# Remodelling a two-helix minibinder against an HPt domain

The starting design was a 69-residue minibinder that laid two helices against a largely helical surface of its target, an HPt domain-containing protein from an unclassified Verrucomicrobiota organism. All structures and outcomes here were computed, not measured.

Target sequence: MSEDNSWDSAAIARLEKIGGRKLVREMLAIVLEYVPKKLEAARDGERAGDLDAIQHAVHPIRSSAANVGARAVQELASRIERLAIDKQPGQIPALLREMEAAFIRVQPLLEREMNLP

Starting binder: EEEEEEIEEELMSLIQALNDMLQSLYQEMSSPPPGPAGEEEEAEYNALVRRIRRLLLRVLRRYERARRQ

Predicted complex (target, then binder):
């Protein structure tokens, strides 16, 4: 299943190992609230042609996605961040749309994990 | 003992992610929003900052314990 390959649930097992279900739920709740805010910030940077704003918005997305196993989001954030650093903005608009779509696809999986007993 | 090194590495990764999230929020908050709608948005950002800082402190304490073992 392509959705299984995009979400690495082993990341959740690692969080659980270090802080139990409480840590998993708290981290997921934070990421689910945080990432949409930073996606909006990245789109604002795109509309303004502000590569520094784009870089600074996607940097924390990359690291937070890695910690919850959202691999597609992590990969796309990393690609956007590199392009912004290298001043190569041509692909960034399309990649931002792909990253938003990837987050929408993984969001219900993270919500289900957060609500597990 | 090898397991404790893995735990330390996972905790360090989480600490860094939480710090990155805080740094980004602080930078965004330095531009004050206009009007009454901005006051509500600021309150939401402050609440998120407090939640992240609380989690970061818990993770730091867990990291300190892992280093002692």

Along the binder's first helix, I7 and L11 rested on target I18, L14 reached target L15, L23 and M27, and M21 lay against target I30 and Y34. From the second helix, I52 met target I30, while L55 spanned target L23, E26, M27 and I30. Salt bridges and hydrogen bonds bordered this greasy patch.

Each candidate was built on the baseline, meaning the best design so far. Changes always refer to binder residues.

## E6→V and L48→N

After E6→V and L48→N, predicted affinity was much lower. L48, in the second helix, had packed against target E33 and K37, which the polar asparagine only grazed. Position 6 had scarcely touched the target to begin with. Lost packing at 48 was a plausible cause, though the changes were not separated.

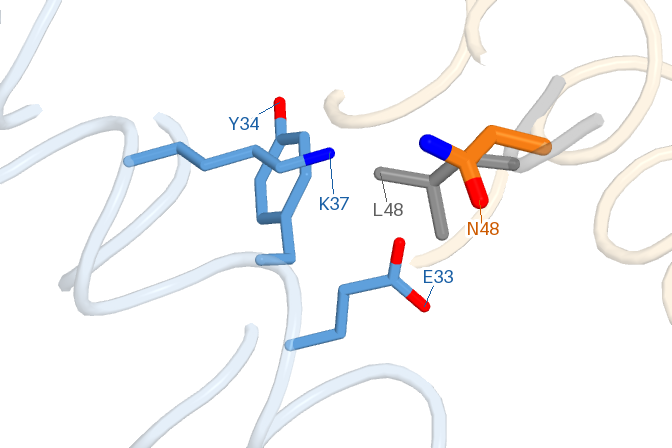
L48→N beside target E33, Y34 and K37, with the old side chain gray, the new one orange and target residues blue. Each close-up shows one of several predicted models, with close polar atoms joined by dashes; the text counts only contacts that most of the models share.

## L11→V and S24→D

The prediction for L11→V with S24→D flagged little or no change in affinity. Valine still reached target I18. Further along the first helix, S24 had hydrogen-bonded to target K38; aspartate formed a salt bridge there, packed against target P60 and hydrogen-bonded to target Y34. However, the binder's D20 and M21 lost hydrogen bonds to target H59 and Y34 respectively, perhaps offsetting the gain.

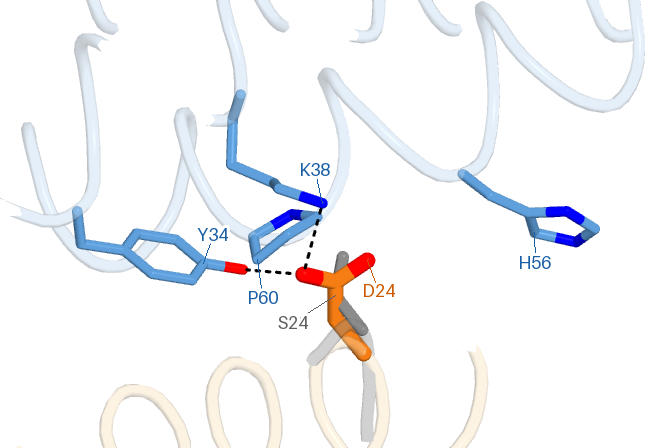
S24→D with target Y34, K38, H56 and P60.

## I7→K and S24→D

The variant carrying I7→K and S24→D looked neither better nor worse than the baseline in the model. Lysine only brushed target K17 and I18, giving up isoleucine's packing on I18. D24 made the same new contacts as before, and the same neighbouring hydrogen bonds disappeared.

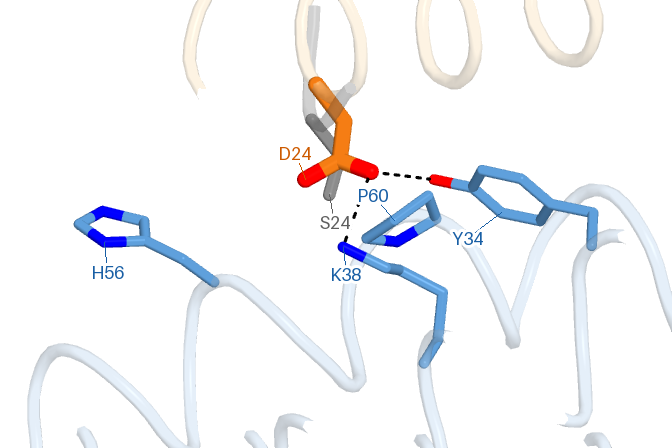
S24→D among target Y34, K38, H56 and P60.

## L25→K and L55→A

Owing to L25→K and L55→A, the modelled complex weakened sharply. Lysine abandoned L25's packing on target Y34 and lay near target K38, a like charge. Alanine was too short to cover the patch beneath L55, barely reaching target L23 and E26. Either loss of hydrophobic contact could have been costly.

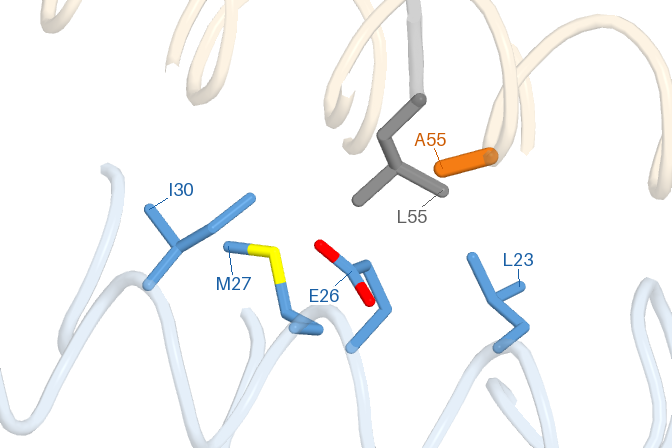
L55→A facing target L23, E26, M27 and I30.

## I7→A and L11→W

With I7→A and L11→W built in, the binder was expected to hold the target about as tightly as before. Alanine lost contact with target I18, but tryptophan kept it, and binder L14 now packed there too. This end of the first helix seemed tolerant of different side-chain sizes.

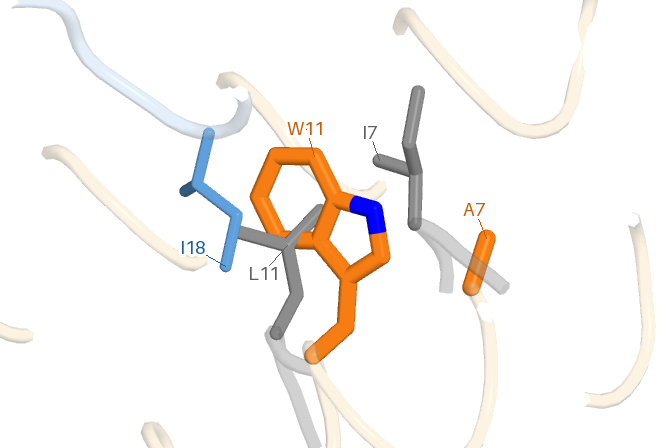
L11→W and I7→A beside target I18.

## M21→Y and L55→W

After M21→Y and L55→W, computed affinity fell steeply. The model could no longer place the binder confidently, so new contacts could not be read. Both original residues had packed on target I30, and rigid aromatic rings may not have fitted where flexible aliphatic chains had.

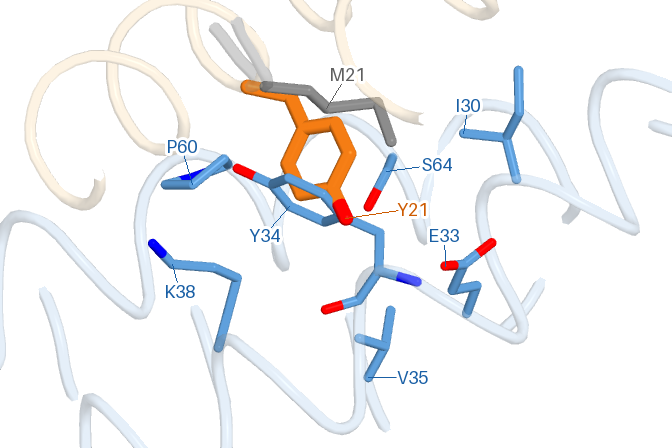
M21→Y, with the variant laid onto the earlier design's pose, among target I30, E33, Y34, V35, K38, P60 and S64.

## S13→D and V59→F

S13→D with V59→F was flagged for a large predicted loss of affinity. Aspartate gave up serine's hydrogen bond to target N67. In the second helix, V59 had only skimmed target L23, whereas phenylalanine packed on L23 and M27. Meanwhile binder L14 lost its hold on L23, so the ring may have displaced existing packing.

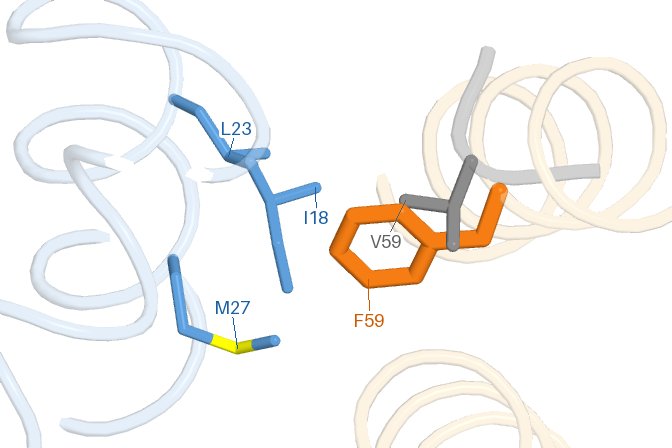
V59→F beside target I18, L23 and M27.

## S13→T and E28→W

In the model, the S13→T and E28→W variant looked like a worse binder than the baseline. Threonine, despite its hydroxyl, did not preserve the hydrogen bond to target N67. Tryptophan removed E28's salt bridge to target K38 and found no lasting contact of its own. Either polar loss might explain the decline.

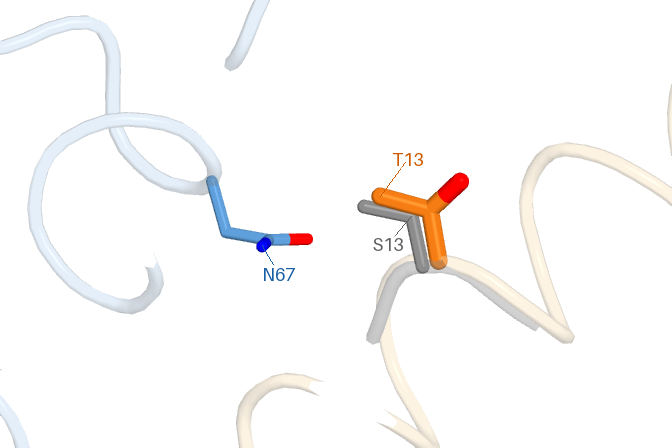
S13→T next to target N67.

## I52→D and L55→R

With I52→D and L55→R, the predicted complex became far weaker. No reliable binding arrangement emerged. Both changes put charges where hydrophobic side chains had covered target I30, and burying a charge generally carries a heavy cost in lost contact with water.

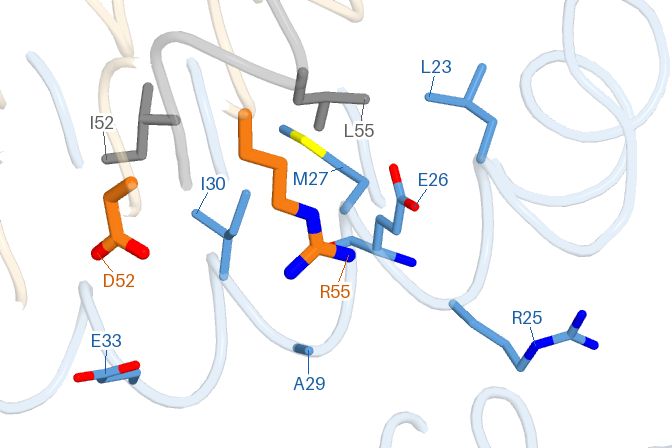
L55→R and I52→D, with the variant laid onto the earlier design's pose, near target L23, R25, E26, M27, A29, I30 and E33.

## A17→S and R58→K

Given A17→S and R58→K, the binder was predicted to be an essentially unchanged partner. A17 had packed on target S63; serine hydrogen-bonded to S63 and N67, while binder S13 lost its bond to N67. Lysine dropped R58's salt bridge to target E26, but also its close approach to the positive target K22. These exchanges may have balanced.

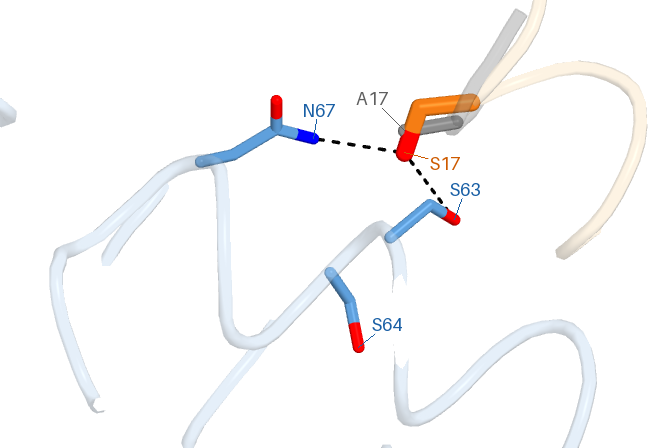
A17→S with target S63, S64 and N67.

## R51→K and L55→R

After R51→K and L55→R, predicted affinity was lower. Lysine preserved the salt bridge to target E33. R55 packed on target L23, E26 and I30 and paired with E26's charge, but lost target M27, suggesting that a salt bridge could not replace leucine's fit. The binder remained docked this time, hinting that I52→D had contributed to the earlier collapse.

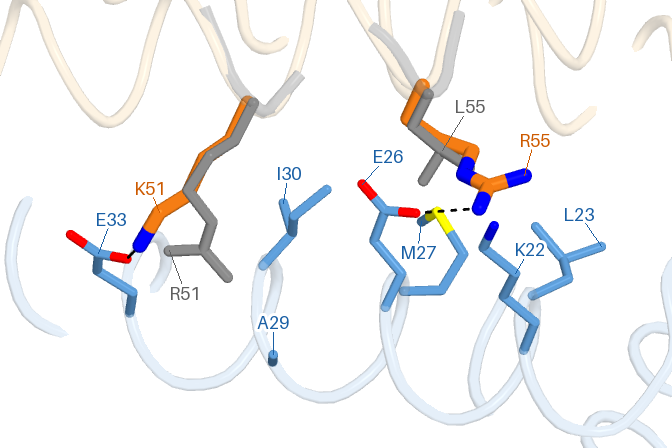
L55→R and R51→K with target K22, L23, E26, M27, A29, I30 and E33.

## S24→D and Y45→N

The flag on S24→D with Y45→N was a predicted gain in affinity. D24 again engaged target Y34, K38 and P60. In the second helix, asparagine replaced tyrosine's packing on target K37 with a hydrogen bond. Polar partners plausibly suited these lysines, but S24→D had appeared in neutral pairs and Y45→N was never tried alone, so neither earned sole credit. Both were carried into the new baseline.

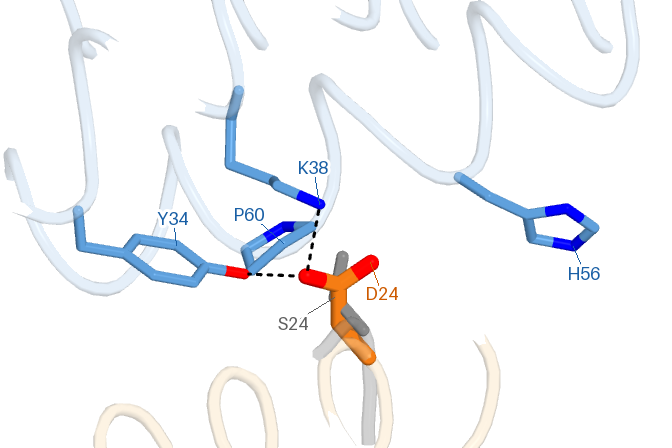
S24→D near target Y34, K38, H56 and P60.

## L11→W and I52→T

The L11→W and I52→T variant was modelled as a poorer binder than the new baseline. Tryptophan again packed on target I18, but the smaller, more polar threonine hardly reached target I30. Since W11 had been tolerated earlier, suspicion fell on position 52, although binder E3 and E10 also lost their salt bridges to target K17 and R14.

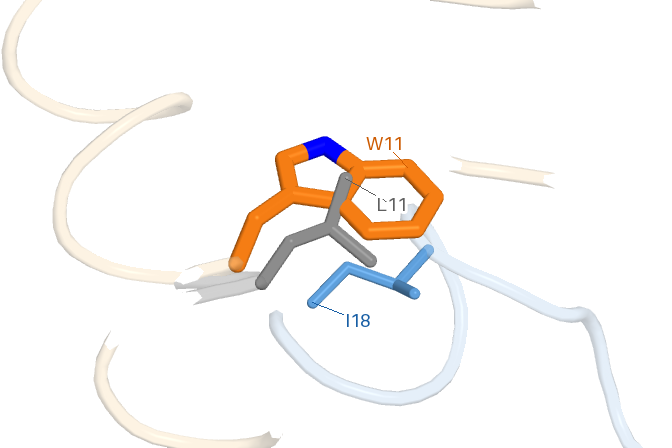
L11→W against target I18.

## E39→P and L60→I

With E39→P and L60→I, the computed complex held about as well as before. Neither second-helix position made sustained contact with the target, before or after, which fitted the outcome.

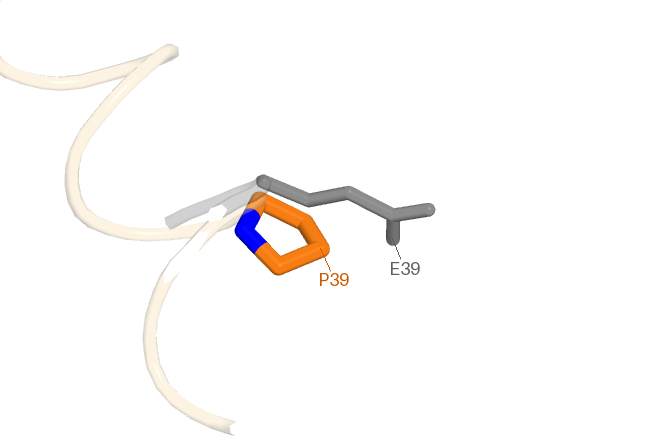
E39→P, with no target residue close enough to draw.

## A17→L and L48→Q

If given A17→L and L48→Q, the binder was expected to become a looser partner. Leucine extended beyond target S63 to M27, S64 and N67, but binder S13 lost its hydrogen bonds to N67 and binder L14 left target L23, possibly through crowding. L48 had packed on target E33 and Y34 in this baseline; glutamine kept E33, lost Y34 and hydrogen-bonded to target K37.

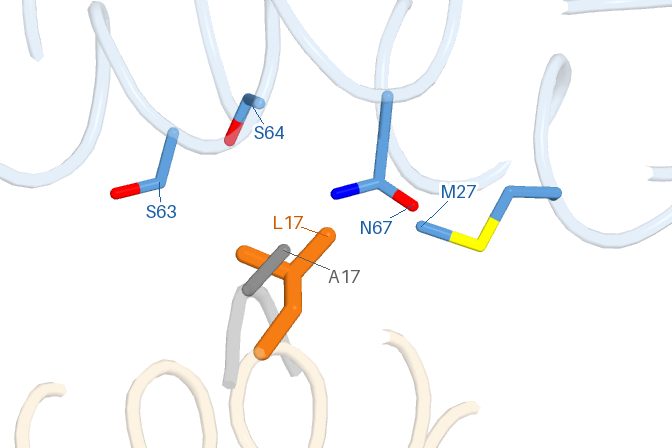
A17→L among target M27, S63, S64 and N67.

## E1→S and E8→L

After E1→S and E8→L, predicted affinity was higher. Neither the terminal position 1 nor position 8 in the first helix made steady target contact in either form, so the contacts did not explain the gain. Both changes were kept.

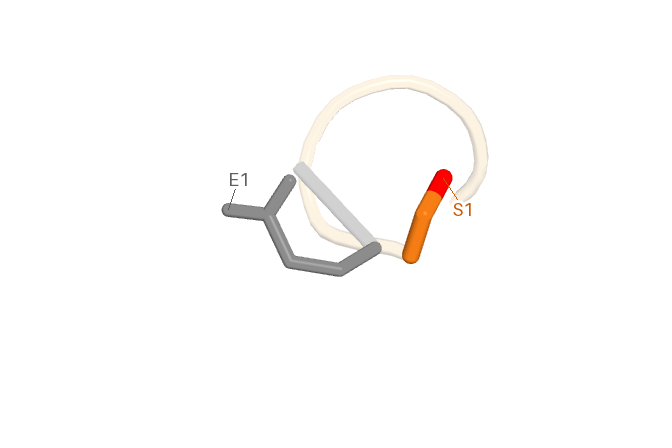
E1→S, with no target residue near enough to show.

## The final design

The best design combined E1→S, E8→L, S24→D and Y45→N. It had a confidently modelled interface and was predicted to bind far better than the start.

Final binder: SEEEEEILEELMSLIQALNDMLQDLYQEMSSPPPGPAGEEEEAENNALVRRIRRLLLRVLRRYERARRQ

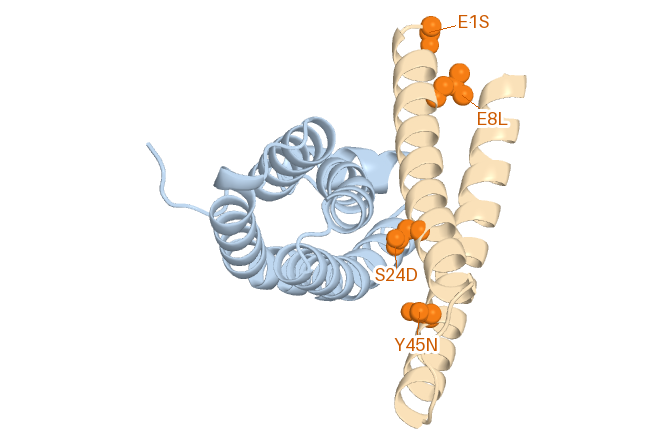
The final complex, with the target pale blue, the binder pale orange and side chains differing from the start as orange spheres.

## What this target wants from a binder

The predictions favored medium-sized hydrophobic side chains over target L23, M27, I30 and Y34, supplied by binder L14, L18, M21, L25, I52 and L55. Every candidate altering 21, 25, 52 or 55 fared worse, as did those making L48 polar. Because changes came in pairs, these preferences remained inferences.

Around that core, the predictions favored complementary polar groups: binder D24, E28 and N45 facing target K37 and K38, a positive residue at 51 for target E33, and serine at 13 for target N67. Position 17 appeared to suit a small residue, while 7 and 11 were more forgiving.

The changes to avoid, on these predictions, were charges or shortened side chains in the core, and extra bulk at 17, 21, 55 or 59, even where it added contacts.